Designing a minibinder for a MarR family regulator

The target is a MarR family transcriptional regulator from Euzebya pacifica.

Target sequence: MTDAEEPRWLDPTQMAAWVRLVQVMAWLPPKLDEALKPHGLNTFEYGILVSLSDAPNGQVPVSTLAARARGSQSRVSHAVTRLQAKGWVCRSASTTDRRLSIVTLTDAGRARLVAAAPDHVESVRESVIDVLDDEQLLGLGSACAAIARGLQPADLPGMAPPGPWD

Starting binder sequence: DEEEEKARKEAKELKRLVDEVDDGNIEKVLFLVADKYFEYRYENDDNEEIADLFLDALTEAFRRYDEVVEKQ

In silico complex, binder last:
């Protein structure tokens, strides 16, 4: 009847673009993990440490970390447990709501992040940044921004920088 | 381990399917393998070791896709 009744299948150009995105999503995380392994971290754990380091007083509620990971609270909780076992973070109850679990970056965790950061940055450069020319890099940034805007969860106000805990 | 042995069988079967692809089914098989890889990588407790069992099949699926695209 109309084009609205037929699925909007990808044409060959659109399919090729989608396949390359899938390929990067499959191959990049293991590559980044390799650079962090000598520091006792994977990329997910590194991201948690960065989030904590950027936060006021190095503190973020577990629920906020999970929201940034798009609702995978189980995965965040397990990662925090591993980081806590290494002495790099600690958990405490919120003073304003005892049901909230707060994650705090320790001095040892900050030192680990500082030690790991150069290797992480070099891995990002080797894998992504240095293989692109300027037009490709700007195009990547523009395309990813457009895609990310549509993916942002509508019910999570303040996927903006972490604020003071209340 | 029972879950790991199940995954090894699945990975072998998917690799065999990839080895047998043609121009008509490469995309279907590629996304079947990718779905399985991402299922283990992200939907459970970060099962990187189990997900890696599918990486060989996925890598070959990408190579076969490249061959199909370049013939066109």
């Amino acid at each position: 009847m109309t084009d609205a009744e037929e699925p909007r299948w990808l044409d060959p150009t659109q399919m090729a673009a989608w396949v390359r995105l899938v390929q990067v999503m499959a191959w990049l995380p293991p590559k980044l993990d390799e650079a962090l392994k000598p520091h006792g971290l994977n990329t997910f754990e590194y991201g948690i440490l960065v989030s904590l380091s950027d936060a006021p007083n190095g503190q973020v509620p577990v629920s906020t970390l999970a929201a940034r990971a798009r609702g995978s609270q189980s995965r965040v909780s397990h990662a925090v447990t591993r980081l806590q076992a290494k002495g790099w973070v600690c958990r405490s109850a919120s003073t304003t709501d005892r049901r909230l679990s707060i994650v705090t970056l320790t001095d040892a965790g900050r030192a680990r992040l500082v030690a790991a950061a150069p290797d992480h940055v070099e891995s990002v450069r080797e894998s992504v940044i240095d293989v692109l020319d300027d037009e490709q890099l700007l195009g990547l940034g523009s395309a990813c921004a457009a895609i990310a805007r549509g993916l942002q969860p509508a019910d999570l106000p303040g996927m903006a920088p972490p604020g003071p805990w209340d | 381990d029972e879950e790991e042995e199940k995954a090894r069988k699945e990975a072998k079967e998917l690799k065999r399917l990839v080895d047998e692809v043609d121009d008509g089914n490469i995309e279907k098989v590629l996304f079947l393998v990718a779905d399985k890889y991402f299922e283990y990588r992200y939907e459970n407790d970060d099962n990187e070791e189990i997900a890696d069992l599918f990486l060989d099949a996925l890598t070959e699926a990408f190579r076969r896709y490249d061959e199909v695209v370049e013939k066109q």

All structures and binding outcomes here come from computational prediction, and none has been measured.

F31G + E48R on the target: a probable wash, so the starting design remains the incumbent. Glycine gives up the contact F31 made with the target's M15 and W18. Arginine removes a negative charge from beside the target's D33, but only grazes that residue and the target's N42. Relief of repulsion may offset lost packing, or neither may matter much in this design.

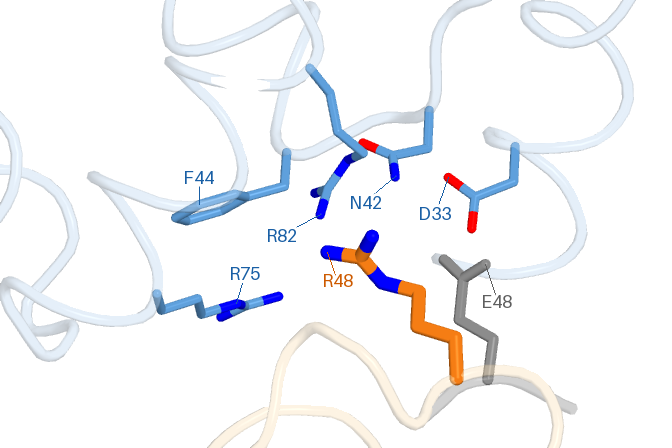
E48R near the target's D33, N42, F44, R75 and R82, with the old side chain gray, the new one orange and target residues blue. Only one of the repeated predictions is pictured each time, with dashes for its possible hydrogen bonds; the text counts only contacts that most of the models share.

The binder bearing E43D + D45P is predicted to engage the target more tightly, and it becomes the incumbent. Position 43 stays off the interface. In the binder's loop, proline drops D45's hydrogen bond to the target's H78 and only brushes the target's N42. The gains appear elsewhere: binder D46 now lies against H78, E48 forms a salt bridge with the target's K37, and F31 reaches the target's V19. Proline restricts the backbone, so a reshaped loop could be responsible, though the two changes are not separated.

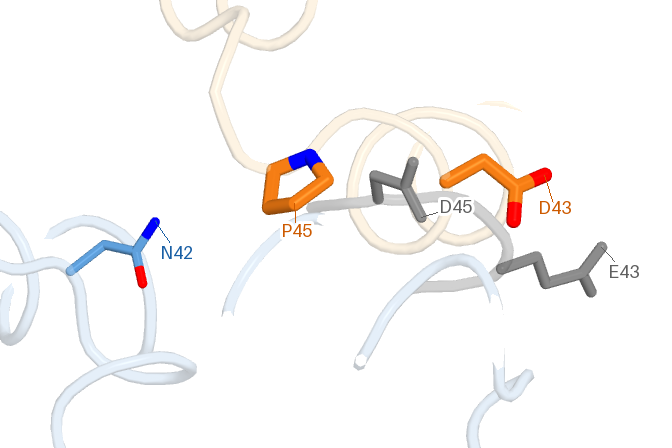
D45P and E43D with the target's N42, the old binder laid onto the new pose.

Bottom line on F31L + F62L + Y65L: much poorer predicted binding. In the incumbent, these aromatic rings cover the target's M15, W18, V19, V22, Q23, A26 and W27. With leucines, the binder cannot be placed reliably at all. Leucine is hydrophobic but smaller and lacks a flat face, so this patch seems to need size and shape as well as a nonpolar partner.

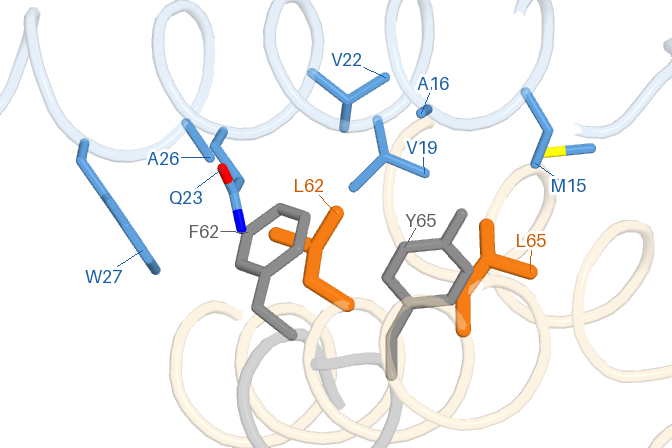
F62L and Y65L with the target's M15, A16, V19, V22, Q23, A26 and W27.

Per the model, D46S + D66A probably lowers affinity sharply. Binder D46 hydrogen-bonded to the target's H78 and paired with its R82, and serine hardly reaches either. Alanine gives up D66's salt bridge to the target's R20. The binder's E48 also loses its link to K37. Removing acids that face arginines is a plausible cause, but the cost cannot be divided between them.

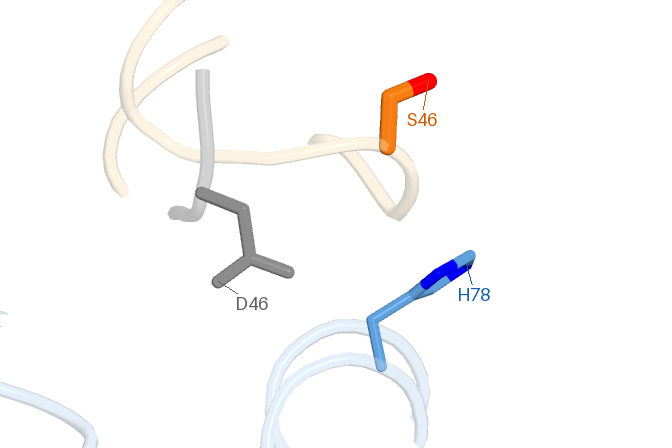
D46S with the target's H78, the old binder laid onto the new pose.

The way I read the prediction, R41Q + D46K + T59R is a large loss for binding. Glutamine forfeits R41's contact with the target's P29 and its salt bridge to D33. Lysine brings a positive charge to a position that faced the target's R82, and makes no lasting contact. Arginine at 59 still leans on the target's W27 but lacks threonine's hydrogen bond. Every change removes a polar interaction, so each is a suspect.

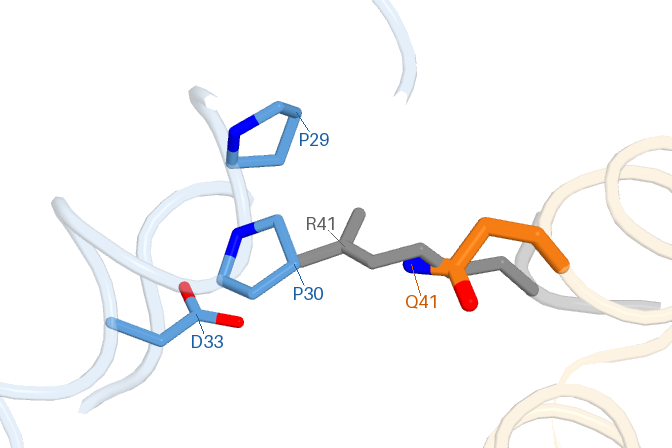
R41Q with the target's P29, P30 and D33.

One would expect the Y40F + Y42D + P45D variant to bind more tightly, and it takes over as the incumbent. Position 40 is away from the target before and after. Binder Y42 merely rested against the target's R75, whereas D42 makes a salt bridge and a backbone hydrogen bond with it. The restored D45 hydrogen-bonds to the target's N42 and pairs with R82, while binder D46 lets go of H78. Matching acids to these arginines is the likeliest source of the gain. Aspartate at 45 now has different partners than at the start, a reminder that a residue's value can depend on its neighbors.

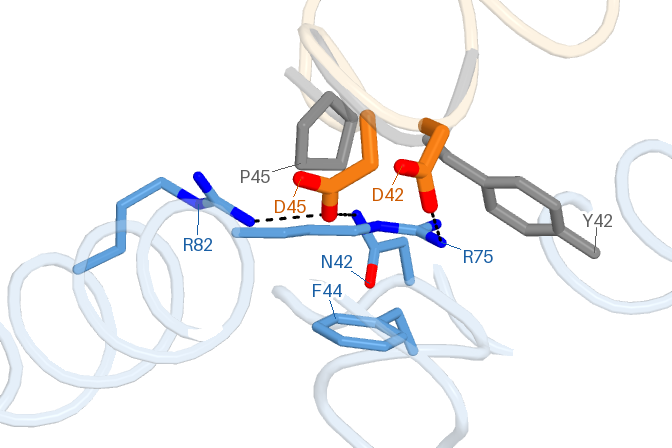
P45D and Y42D with the target's N42, F44, R75 and R82.

D45N + D46V + L58T on the target: a probable impairment, and a large one. Neither asparagine nor valine keeps the salt bridge its predecessor made with the target's R82, and the hydrogen bonds to the target's N42 also go. Position 58 only skims the target's A26 with either side chain, so the loss of negative charge in the loop looks the better explanation.

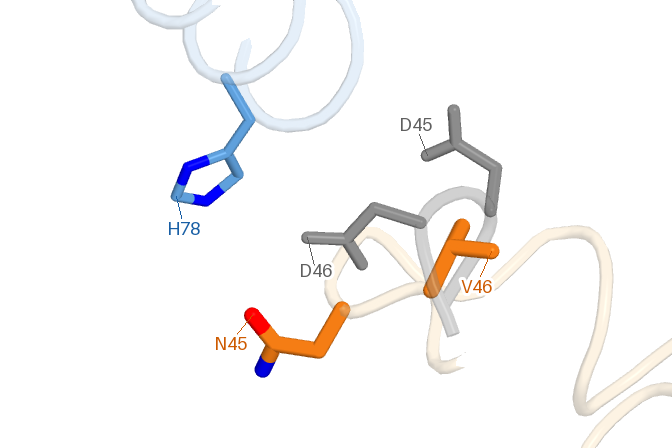
D45N and D46V with the target's H78, the old binder laid onto the new pose.

The binder bearing E27Y + L55A is predicted to hold the target far less tightly than the incumbent does. Tyrosine touches the target's M15 just as glutamate did. Alanine is too short to reach the target's A26 and P30, where L55 sat, and the hydrogen bond from binder T59 to the target's W27 disappears. This suggests that the leucine helps seat the binder's third helix.

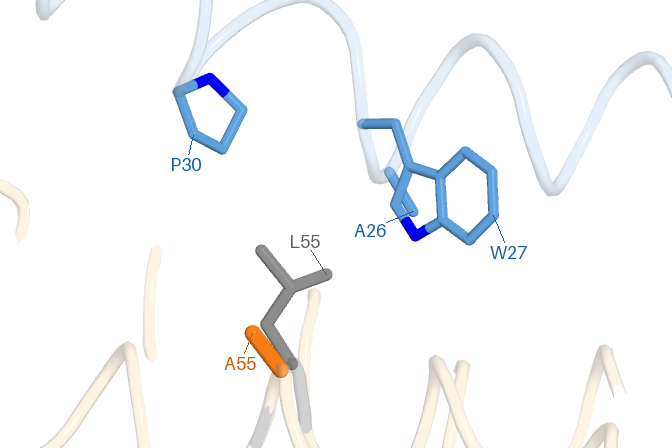
L55A with the target's A26, W27 and P30.

Bottom line on R41S + E48A + L55D: predicted binding is much poorer. Serine leaves the target's P29, though its backbone hydrogen-bonds to R75. Alanine loses the salt bridge to the target's K37, and aspartate abandons the nonpolar A26 and P30, which offer a charge no partner. New contacts from binder K28 and F31 to the target's W9 and L10 hint at a shifted pose and do not make up the difference.

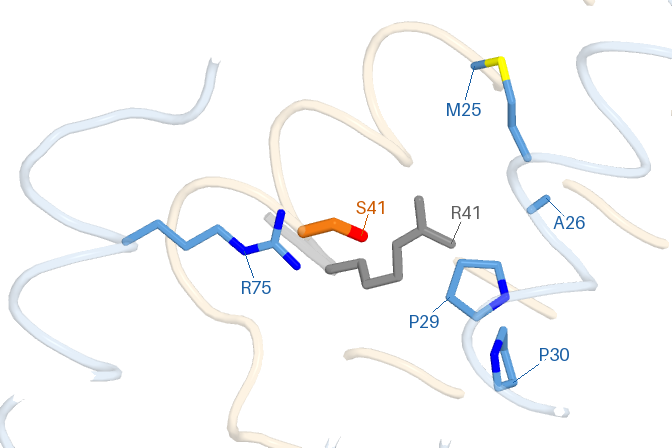
R41S with the target's M25, A26, P29, P30 and R75.

Per the model, R41K + T59V + D66T probably cuts affinity substantially. Lysine keeps the charge at 41 but loses the contact with the target's P29. Valine matches threonine's shape and still meets the target's W27, but has no hydroxyl for the hydrogen bond. Threonine at 66 gives up the salt bridge to the target's R20. Similar charge or shape does not guarantee the same interaction.

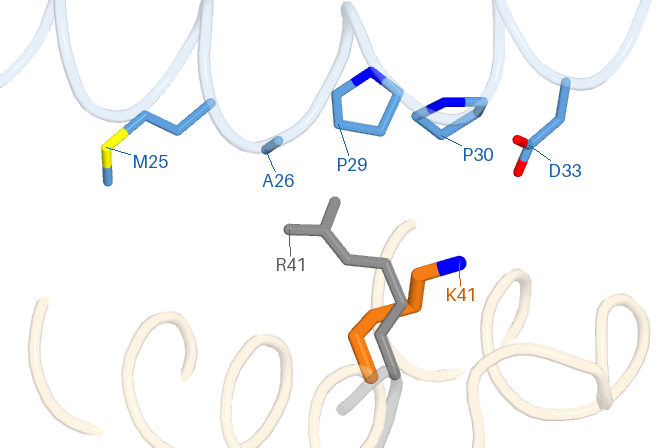
R41K with the target's M25, A26, P29, P30 and D33.

As I see it, F31M + L55H + D66E is a heavy predicted loss. Methionine keeps the target's W18 but releases M15 and V19. Histidine turns from the target's A26 and P30 to W27, against which binder T59 no longer packs. Glutamate preserves the salt bridge to the target's R20, which points toward the nonpolar positions as the trouble.

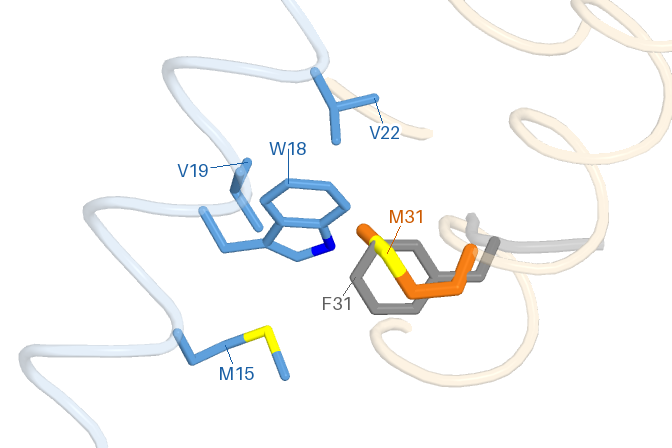
F31M with the target's M15, W18, V19 and V22.

One would expect the D45Y + F62L variant to bind far more weakly than the incumbent. Tyrosine spreads over the target's N42, F44 and R75, but sacrifices the hydrogen bonds to N42 and the salt bridge to R82. Leucine retains the target's Q23 and W27 while losing V19, V22 and A26. Both ends of the interface are disturbed, and either could account for the drop.

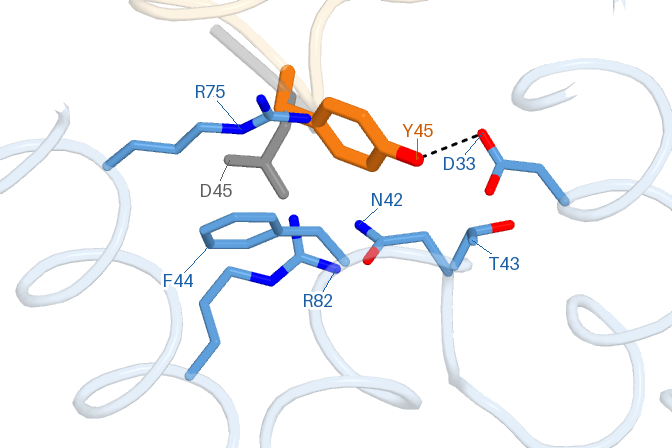
D45Y with the target's D33, N42, T43, F44, R75 and R82.

L30V + D46E + E48K on the target: probably a severe impairment. Binder L30 had only a glancing contact with the target's V19, and valine has none. Glutamate at 46 keeps the charge yet fails to pair with the target's R82, and lysine at 48 cannot pair with the target's K37. Even the unchanged binder D45 loses its partners. The loop may need aspartate's shorter reach, or the charge reversal at 48 may push it away.

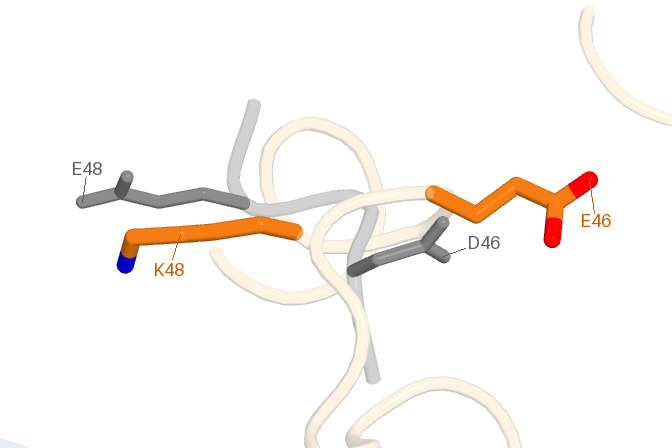
D46E and E48K, the old binder laid onto the new pose, with no target residue near enough to draw.

The binder bearing D42P + D45R + F62H is expected to engage the target much less tightly. Proline loses the salt bridge and backbone hydrogen bond to the target's R75. Arginine at 45 finds the target's D33, but gives up R82 and sits close to the like-charged R75. Histidine, a smaller and more polar ring, covers only V22 and Q23 of the target surface that F62 spanned. One new salt bridge appears to be poor compensation.

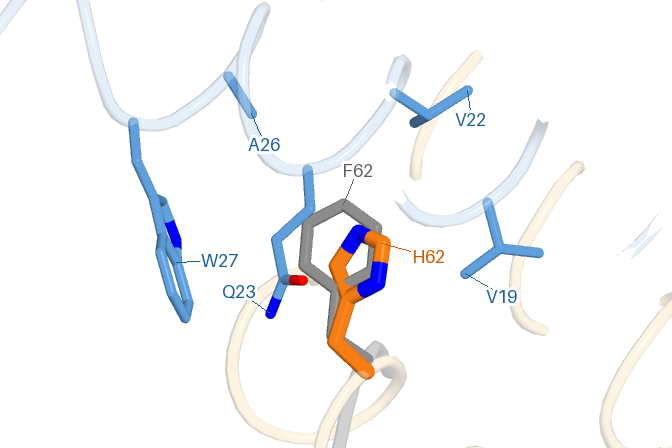
F62H with the target's V19, V22, Q23, A26 and W27.

Bottom line on A34W + D42W: poorer predicted binding. Tryptophan at 34 reaches the target's V22, M25 and A26, but binder F38 loses V22 and M25, so the new ring seems mostly to displace an existing one. Tryptophan at 42 lies along the target's R70, G71 and R75, keeping the backbone hydrogen bond but not the salt bridge. Added bulk brings no net benefit here.

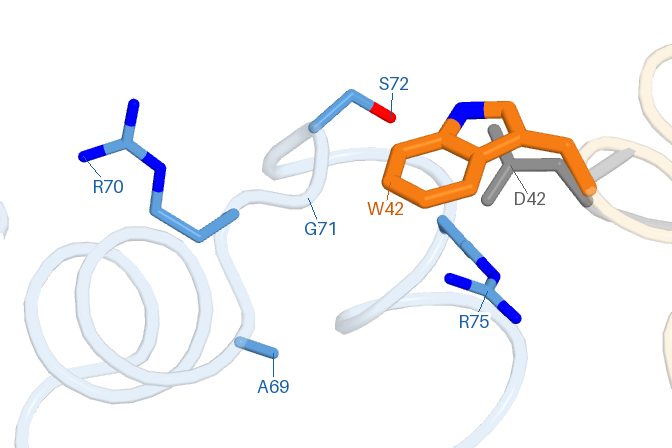
D42W with the target's A69, R70, G71, S72 and R75.

Per the model, E27Y + E48M probably lowers affinity. Tyrosine again just takes over the contact with the target's M15. Methionine cannot form E48's salt bridge to the target's K37, and binder D45 loses a hydrogen bond to the target's N42. The drop is milder than with E27Y + L55A, which supports, without proving, a larger role for L55 than for E48.

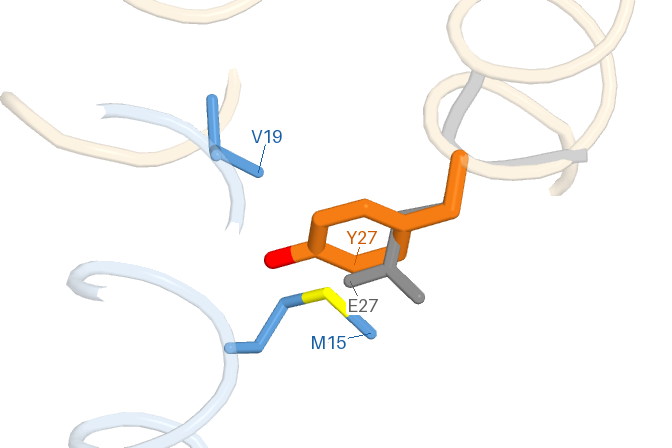
E27Y with the target's M15 and V19.

To my eye, the prediction makes D42E + D45G + L55K a major loss for binding. Glutamate keeps the salt bridge to the target's R75 and hydrogen-bonds to S72, but glycine leaves the target's N42 and R82 without their partner at 45. Lysine shifts from the target's A26 and P30 to W27, and binder Y37 and T59 lose their hydrogen bonds. The damage more likely stems from positions 45 and 55.

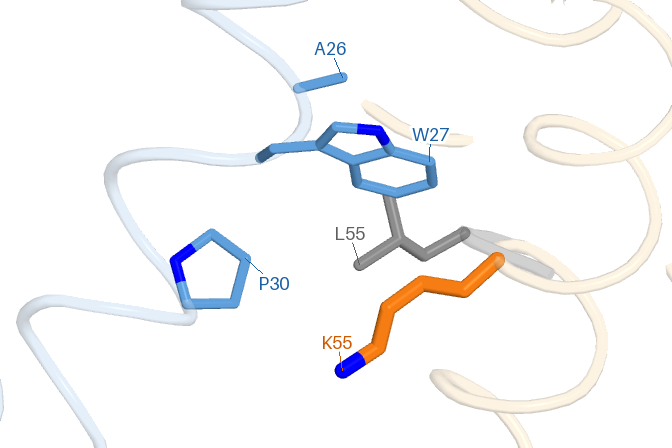
L55K with the target's A26, W27 and P30.

One would expect the Y65I + D66Q variant to bind much more weakly. Isoleucine scarcely reaches the target's V19 and leaves M15, both of which the tyrosine covered. Neutral glutamine does not replace the salt bridge to the target's R20. Binder F31 also slips off V19, suggesting that this end of the interface loosens as a unit.

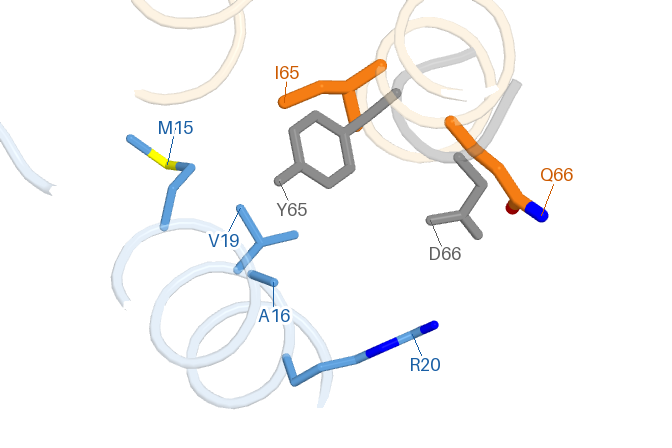
Y65I and D66Q with the target's M15, A16, V19 and R20.

The best design overall comes from E43D + D45P followed by Y40F + Y42D + P45D, for a net change of Y40F + Y42D + E43D. It is predicted to bind far better than the start, with a confidently modelled interface.

Final binder sequence: DEEEEKARKEAKELKRLVDEVDDGNIEKVLFLVADKYFEFRDDNDDNEEIADLFLDALTEAFRRYDEVVEKQ

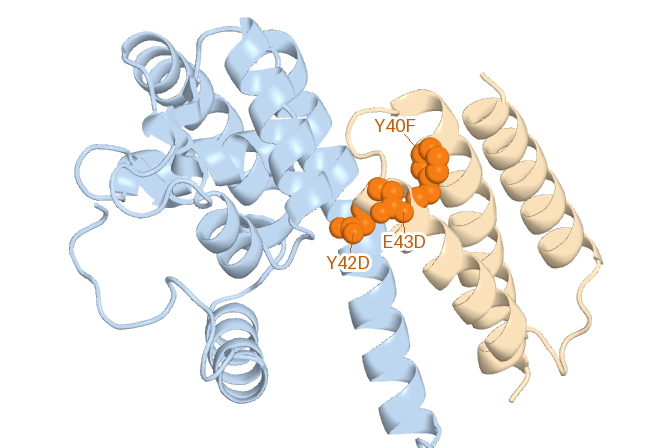
The final complex, with the target pale blue, the binder pale orange and side chains that differ from the start as orange spheres.

The predictions favor a binder that covers the target's largely nonpolar stretch from M15 to P30 and places acids against the basic residues around it. Because every variant combines changes, the case for any one position is an inference. On the nonpolar stretch, they favor large aromatics at binder 62 and 65, leucine at 55 against the target's A26 and P30, and threonine's hydroxyl at 59 for the target's W27. Binder F31 and R41 look worth keeping, although F31G was tolerated alongside E48R in the starting design. Binder Y37 and F38 also sit on this surface but were never varied.

For the charged contacts, the predictions favor an acid at binder 42 for the target's R75, aspartates at 45 and 46 for its R82, with D45 also serving its N42, glutamate at 48 for its K37, and an acid at 66 for its R20. They count against shrinking the aromatics at 62 and 65, putting a small or polar residue at 55, crowding F38 with a bulky neighbor, and neutralizing or reversing these acids once their salt bridges are in place.